Q: The target is the hydrogenase maturation factor HypA from Fastidiosibacteraceae: MHEFSLCQSVITIVLDKAKSMGYEAQAVRQIELGVGQLAGVDIESMRFWFPVAAKDTPLVQSILNIAIKPAWAHCLTCTHDYQLSRFYDACPKCQSHDKEILTGQDMLVEKIEFVTSE

The starting nanobody, numbered sequentially along its chain, is: QVQLVESGGGSVQAGGSLRLSCAASGNIFSIYAMGWFRQAPGKEREGVAALIVSDGSTYYADSVKGRFTVSLDNAKNTVYLQMNSLKPEDTALYYCAARFSSGTKRFLRPPIYDYWGQGTQVTVSA

Structure prediction before any mutation:
């Protein structure tokens, strides 16, 4: 399952980041994951599989929050920057499909929130 | 969230210098790049300079190369824009911006940036 493997990768990244920051893994309360519009990720599938992937890990009690990040392209014909929801969307100014994707193709752990100290 | 607060703007005569600061706070450990942008009245926001946090690489608009220098103080989580040999056409509202993701080489394009400051005014008189 593609999204299950992505959840496992997120867990690995969060555990590594928490360790490098000097926190106990069980202190992770919330994970802010940015998912690009064009990243090829099914958000509801990620939400479904995250608790399953986290079950036997220190992150079992943590919450995954997902923010969808807009995708942007730079038109190589008229140099207009434009938002797109699908890779094949044309430049709204000149209707060209010749573009470079500026952002919105990746997935990134943007923030880790830890429980407050006792 | 990330908060960006610019400071150091002001009025200066042509040929003068200013140093802008952008203090970053909040969950800043994921910042990949910092950029400086400017917008004059009636014009679109344009990229001025950018810095990649991990390796210190810098990018500059042609109009400011050799006059402006972007730098980072990791201990203070502050990015600076040193502006020398200022010209009246440098008059604008200057913004600091932060990008969380890698994956582009176009670091002076506004849409790649996730968080923006409120801006600080720079006015250069003839």
């Amino acid at each position: 399952m593609h999204e299950f493997s992505l959840c496992q990768s997120v867990i690995t990244i969060v555990l590594d980041k928490a360790k490098s920051m000097g926190y106990e893994a069980q202190a992770v309360r919330q994970i802010e994951l940015g998912v690009g519009q064009l990243a090829g990720v099914d958000i509801e599938s990620m939400r479904f599989w995250f608790p399953v992937a986290a079950k036997d890990t220190p992150l079992v009690q943590s919450i995954l929050n997902i923010a969808i990040k807009p995708a942007w392209a730079h038109c190589l014909t008229c140099t207009h920057d434009y938002q797109l929801s699908r890779f094949y969307d044309a430049c709204p100014k000149c209707q060209s499909h010749d573009k470079e994707i500026l952002t919105g193709q990746d997935m990134l752990v943007e923030k880790i929130e830890f429980v407050t100290s006792e | 969230q990330v908060q960006l607060v610019e400071s150091g703007g002001g009025s200066v005569q042509a040929g003068g210098s200013l140093r802008l600061s952008c203090a970053a706070s909040g969950n800043i450990f994921s910042i990949y790049a910092m950029g400086w942008f400017r917008q004059a009245p009636g014009k679109e926001r344009e990229g001025v300079a950018a810095l990649i946090v991990s390796d210190g690489s810098t990018y500059y608009a042609d109009s400011v190369k050799g006059r402006f220098t972007v730098s980072l103080d990791n201990a203070k989580n502050t990015v600076y824009l040193q502006m020398n040999s200022l010209k009246p056409e440098d008059t604008a509202l200057y913004y600091c911006a932060a990008r969380f993701s890698s994956g582009t080489k176009r670091f002076l394009r506004p849409p790649i940036y996730d968080y923006w400051g409120q801006g600080t005014q720079v006015t250069v008189s003839a």

A: Every structure and binding effect described here is predicted by computation, not measured.

Q: What do G103N, R106F and I112V do in the nanobody's CDR3?

A: The variant is predicted to bind worse, so the parent sequence stays. In the parent, binder R106 lies against target H74, E100 and L102 and forms a salt bridge with E100, binder I112 touches L102, and binder G103 has no steady partner. Phenylalanine cannot keep that charge pairing, a plausible cost, but the variant has no reliable pose to inspect.

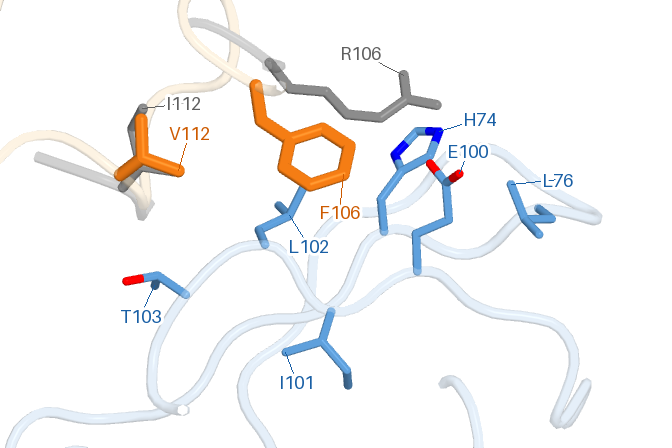
R106F and I112V near target H74, E100 and L102, with old side chains gray, new ones orange and target residues blue. In every panel, a dashed line is a polar contact in that particular model; some don't hold up in repeat predictions, and the text doesn't count them.

Q: What about I28T and S30A in CDR1?

A: This pair is predicted to stabilize the complex and enters the parent sequence. Binder position 28 makes no lasting contact either way, while A30 now grazes target V109 and E110. Elsewhere, binder F29 gains target K17, binder F100 meets target L108, and binder D114 forms a salt bridge with target K69. The benefit may therefore be indirect, through how the loops settle.

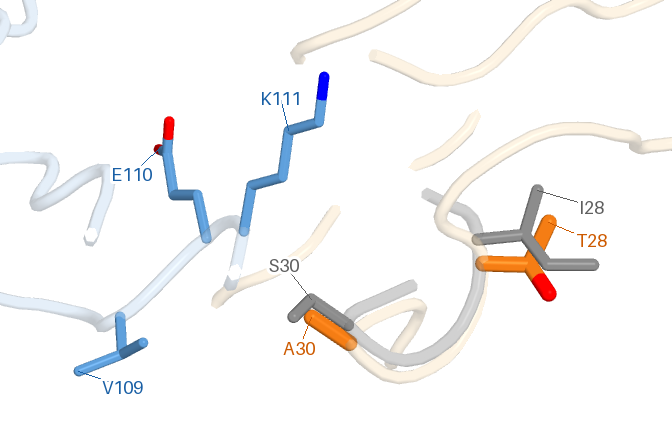
S30A and I28T beside target V109, E110 and K111.

Q: And A30L in CDR1 with P111G in CDR3?

A: Predicted binding is far worse, and both are dropped. Leucine may crowd the spot where binder A30 brushes target V109 and E110. Glycine removes the proline ring that rests on target W72 and D81, and could loosen the loop. With no dependable pose, either explanation remains possible.

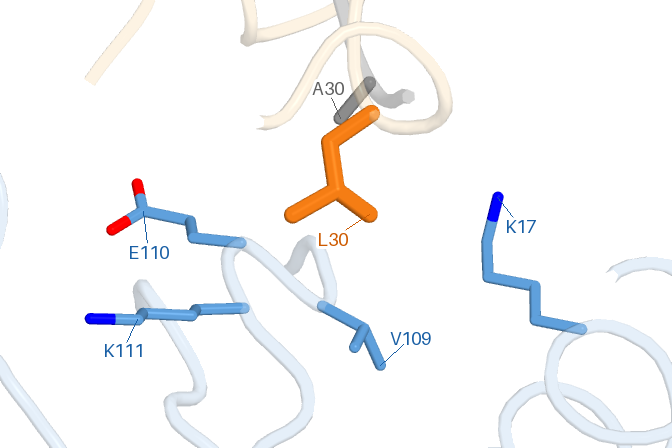
A30L near target K17, V109, E110 and K111.

Q: How does a trial of N27E, P111M and I112L fare?

A: It is predicted to bind worse and is not kept. Binder E27 in CDR1 still meets target K111, binder M111 still covers target W72 and D81, and binder L112 adds target T103 to its contact with L102. However, binder R109 leaves L102 and the D114 salt bridge disappears, which may outweigh the gains.

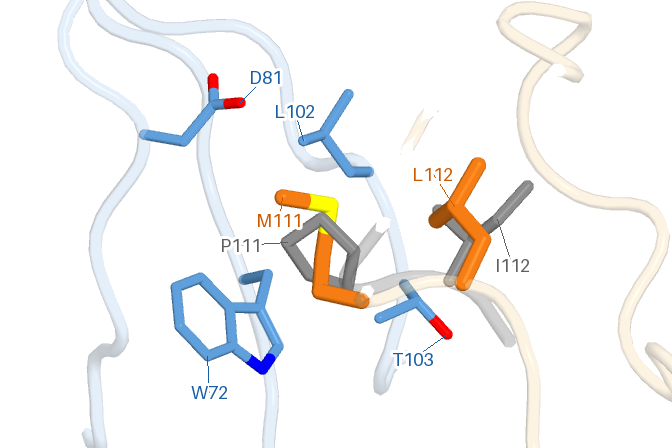
P111M and I112L with target W72, D81, L102 and T103.

Q: What follows from R99F and P111F in CDR3?

A: They are predicted to destabilize the complex, leaving the parent sequence unchanged. Phenylalanine cannot make binder R99's hydrogen bond to target T103. Binder F111 keeps target W72 and D81 and reaches L102, but binder R109 and I112 lose L102, suggesting that the larger ring displaces its neighbors.

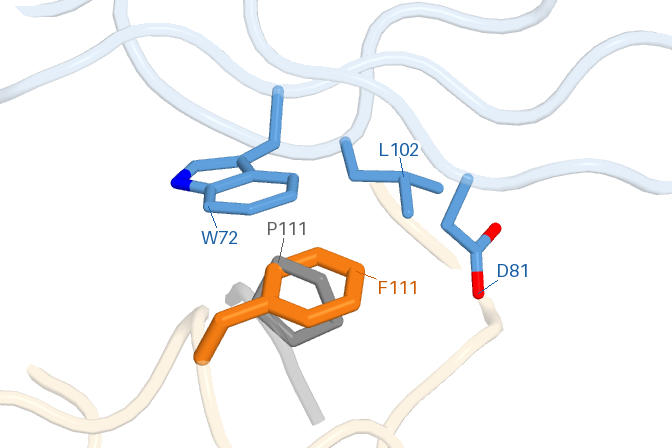
P111F beside target W72, D81 and L102.

Q: What happens with S101Y and S102T, also in CDR3?

A: The nanobody is predicted to bind far better, and both substitutions carry forward. Binder S101 only skims target D106 and L108. Y101 nestles against target K69, D106, M107, L108 and E110, and hydrogen-bonds to E110 and the G34 backbone. Binder T102 loses serine's faint contact with D106, while binder T104 gains a hydrogen bond to target E100 and contact with L102. Tyrosine, offering both a broad ring and a polar tip, is the likely driver, though it is not tested alone.

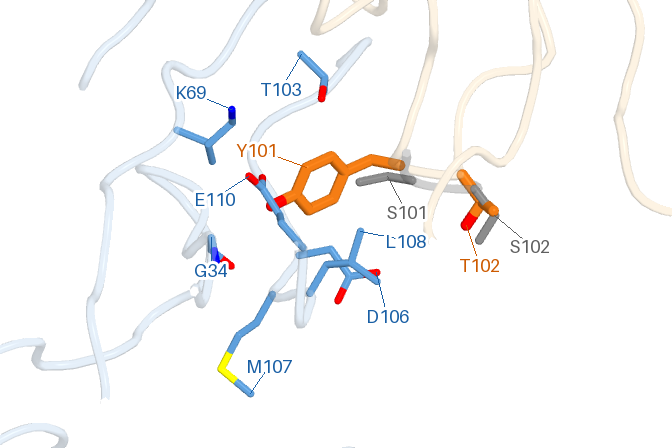
S101Y and S102T among target G34, K69, D106, M107, L108 and E110.

Q: What is the effect of T104A and Y115W in the same loop?

A: They are predicted to destabilize the complex greatly and are discarded. Lacking threonine's hydroxyl, binder A104 loses the hydrogen bond to target E100, and it hardly reaches L102. Binder W115 gives up tyrosine's light touch on target E110. CDR1 also loses contact with target E110 and K111, so the damage may extend beyond the substituted sites.

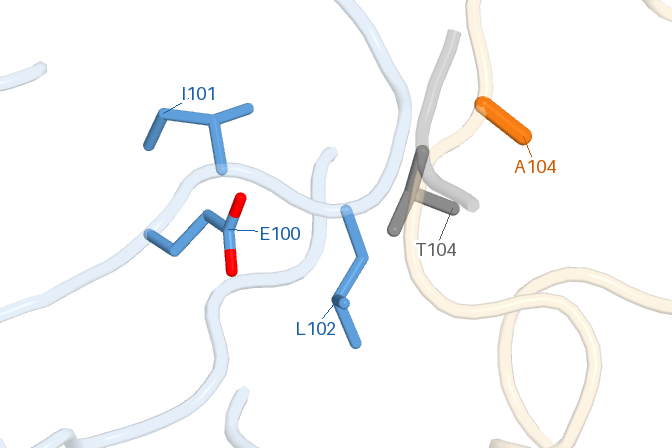
T104A next to target E100, I101 and L102.

Q: How about V53I in CDR2, with K105R and Y115T in CDR3?

A: Better binding is predicted, making this the new parent sequence. The substituted sites explain little: binder I53 and T115 have no steady target contact, and R105, like the lysine, just grazes target E100. Hydrogen bonds gained elsewhere may help, from binder N27 to the backbone of target I112 and from binder R106 to target H74, although binder F29 loses target E110.

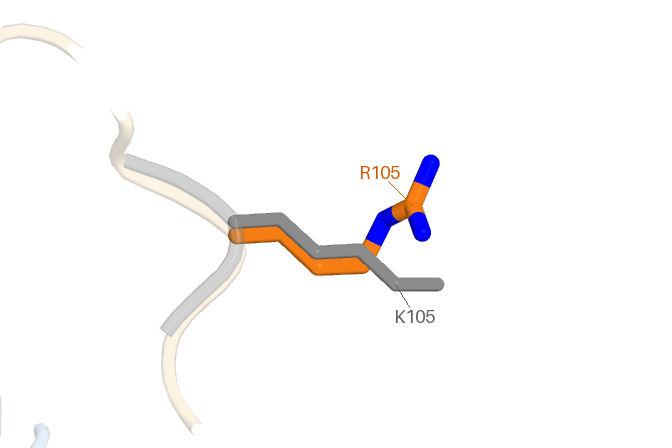
K105R, with no target residue close enough to be drawn.

Q: What do A30L, R105H and R106K give?

A: The trial is predicted to bind far worse and is set aside. Binder A30 now sits against target E110, where leucine may not fit, and binder R105 has little contact to lose. Lysine keeps binder R106's charge but lacks the flat guanidinium group suited to engaging target H74 and E100 together. The variant's placement is too uncertain to tell which matters.

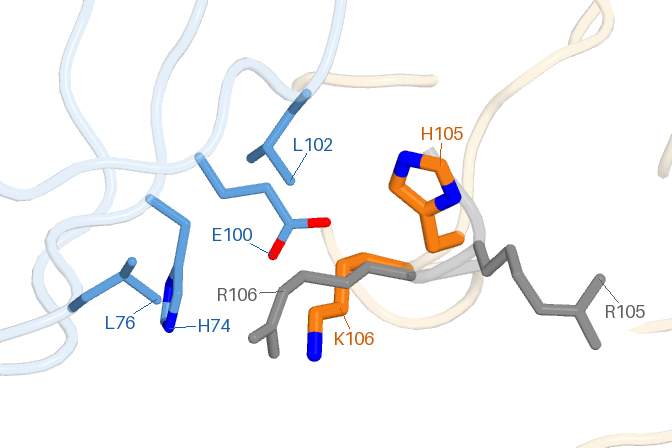
R106K and R105H near target H74, E100 and L102.

Q: And F100W with D114E in CDR3?

A: A large destabilization is predicted, so neither is retained. Binder W100 keeps target E110 but loses L108. Binder E114 has aspartate's charge yet drops the salt bridge to target K69, suggesting that length matters too. Binder N27 and A30 also lose their respective holds on target I112 and E110.

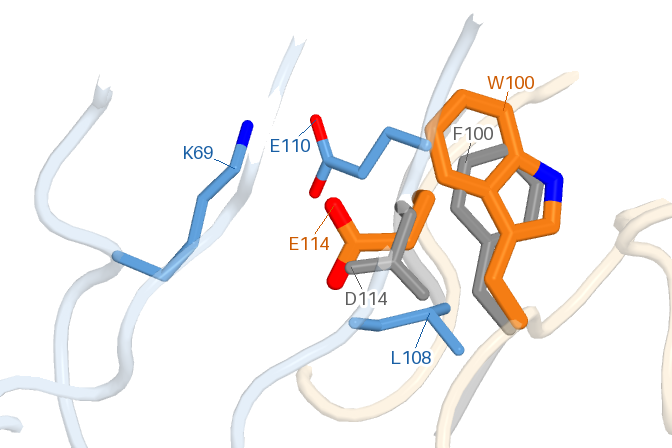
F100W and D114E with target K69, L108 and E110.

Q: What comes of I112L and D114G?

A: This variant is predicted to bind far worse, and the parent sequence stands. Binder L112 preserves contact with target L102. Glycine removes binder D114's like-charge approach to target E110, but also its salt bridge to K69. The N27 backbone hydrogen bond is lost again, as are binder A30 and F100's contacts with E110, so aspartate may help position both loops.

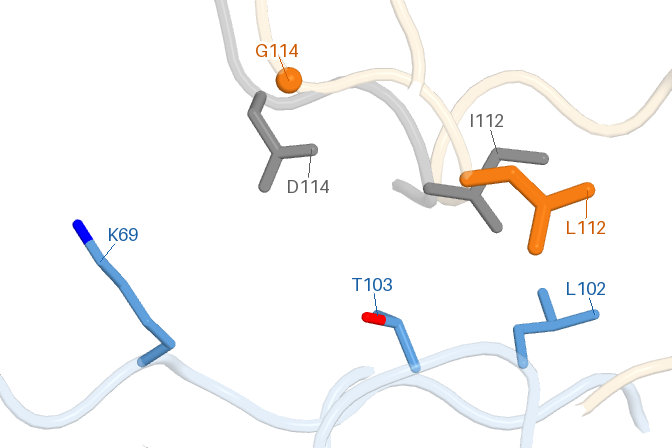
I112L and D114G near target K69, L102 and T103.

Q: What about Y101F and I112V?

A: Together they are predicted to destabilize the complex sharply and are not adopted. Binder F101 keeps the ring contacts, and binder V112 still touches target L102. Without the hydroxyl, though, the hydrogen bonds to target G34 and E110 vanish, and binder D114's salt bridge goes too. This points to tyrosine's polar tip, although the valine may contribute.

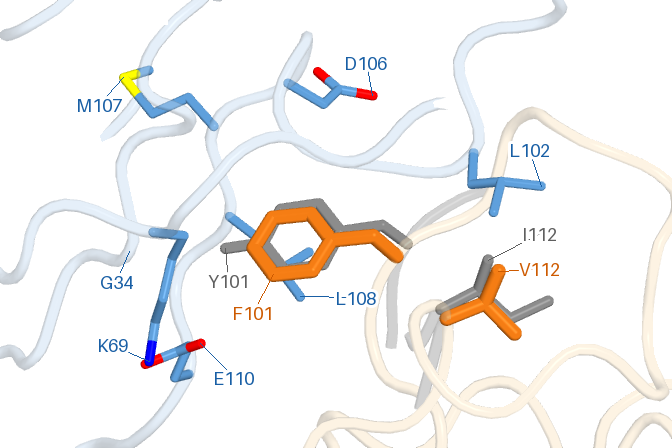
Y101F and I112V with target G34, K69, L102, L108 and E110.

Q: How do N27Q and T104D turn out?

A: Much worse binding is predicted, and both are rejected. The model cannot place this variant with confidence. Glutamine may be too long for binder N27's hydrogen bond to the target I112 backbone, and aspartate would put a negative charge where binder T104 bonds to the acidic target E100.

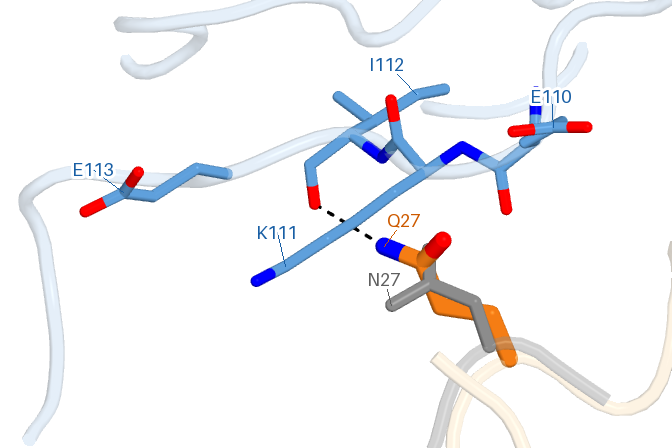
N27Q beside target E110, K111, I112 and E113.

Q: What happens with F29Y and P111Q?

A: The pair is predicted to bind far worse and goes no further. Binder F29 lies among target K17, M21, K111 and I112, and binder P111 against target W72 and D81. Both substitutions add polar groups where nonpolar rings sit, which may be costly, but no trustworthy pose shows this.

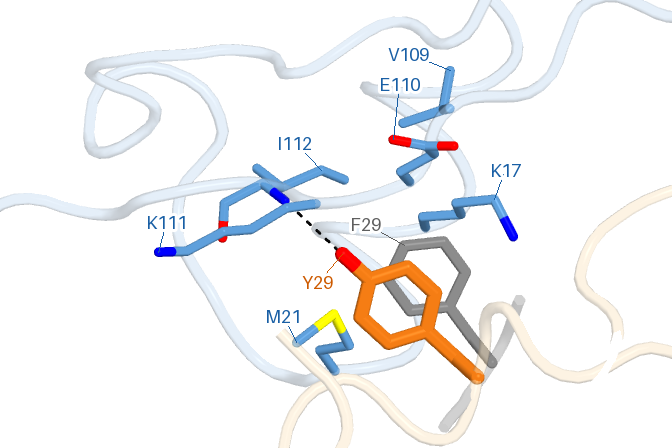
F29Y near target K17, M21, K111 and I112.

Q: And R106S with P111L?

A: They are predicted to destabilize the complex severely, so the parent sequence remains. Serine is uncharged and probably too short to replace binder R106 across target H74, E100 and L102, while leucine lacks proline's backbone constraint. The binding arrangement is unresolved, and neither substitution can be singled out.

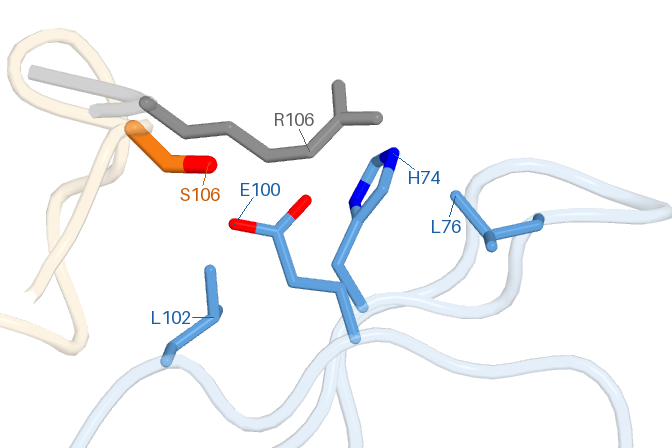
R106S, laid onto the earlier design's pose, near target H74, E100 and L102.

Q: Which design is best overall?

A: The one combining I28T, S30A, V53I, S101Y, S102T, K105R and Y115T is predicted to bind far better than the start, with a confidently modelled interface: QVQLVESGGGSVQAGGSLRLSCAASGNTFAIYAMGWFRQAPGKEREGVAALIISDGSTYYADSVKGRFTVSLDNAKNTVYLQMNSLKPEDTALYYCAARFYTGTRRFLRPPIYDTWGQGTQVTVSA

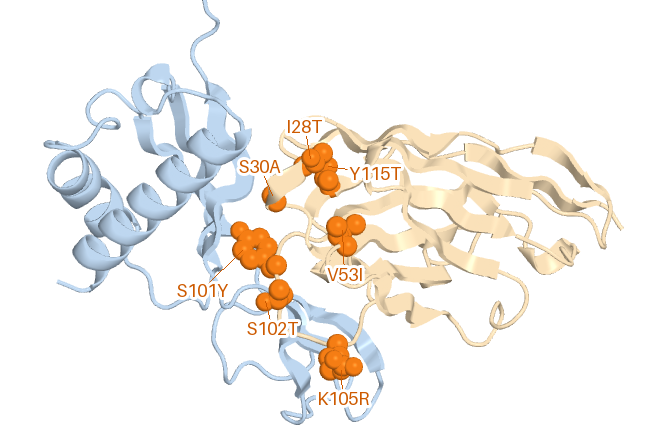
The whole final complex, with the target pale blue, the binder pale orange and side chains that differ from the start as orange spheres.

Q: What does this target want from a binder?

A: The predictions favor a CDR3 that combines surface contact with well-placed polar groups. Binder Y101 supplies a ring against target M107 and L108 and a hydroxyl for G34 and E110, with binder F100 alongside. Binder T104 and R106 engage target E100, binder R109 pairs with target D81, and binder D114 with target K69. Compact, nonpolar binder P111 and I112 cover target W72 and L102, respectively.

In CDR1, they favor N27 for bonding to the target backbone, a nonpolar F29 ring by target M21, and a small residue at position 30.

They disfavor replacing binder P111, R106 or D114, removing the hydroxyls of Y101 or T104, and putting leucine at position 30, even where a swap looks conservative. Because every trial combines substitutions, these preferences for individual positions remain inferences.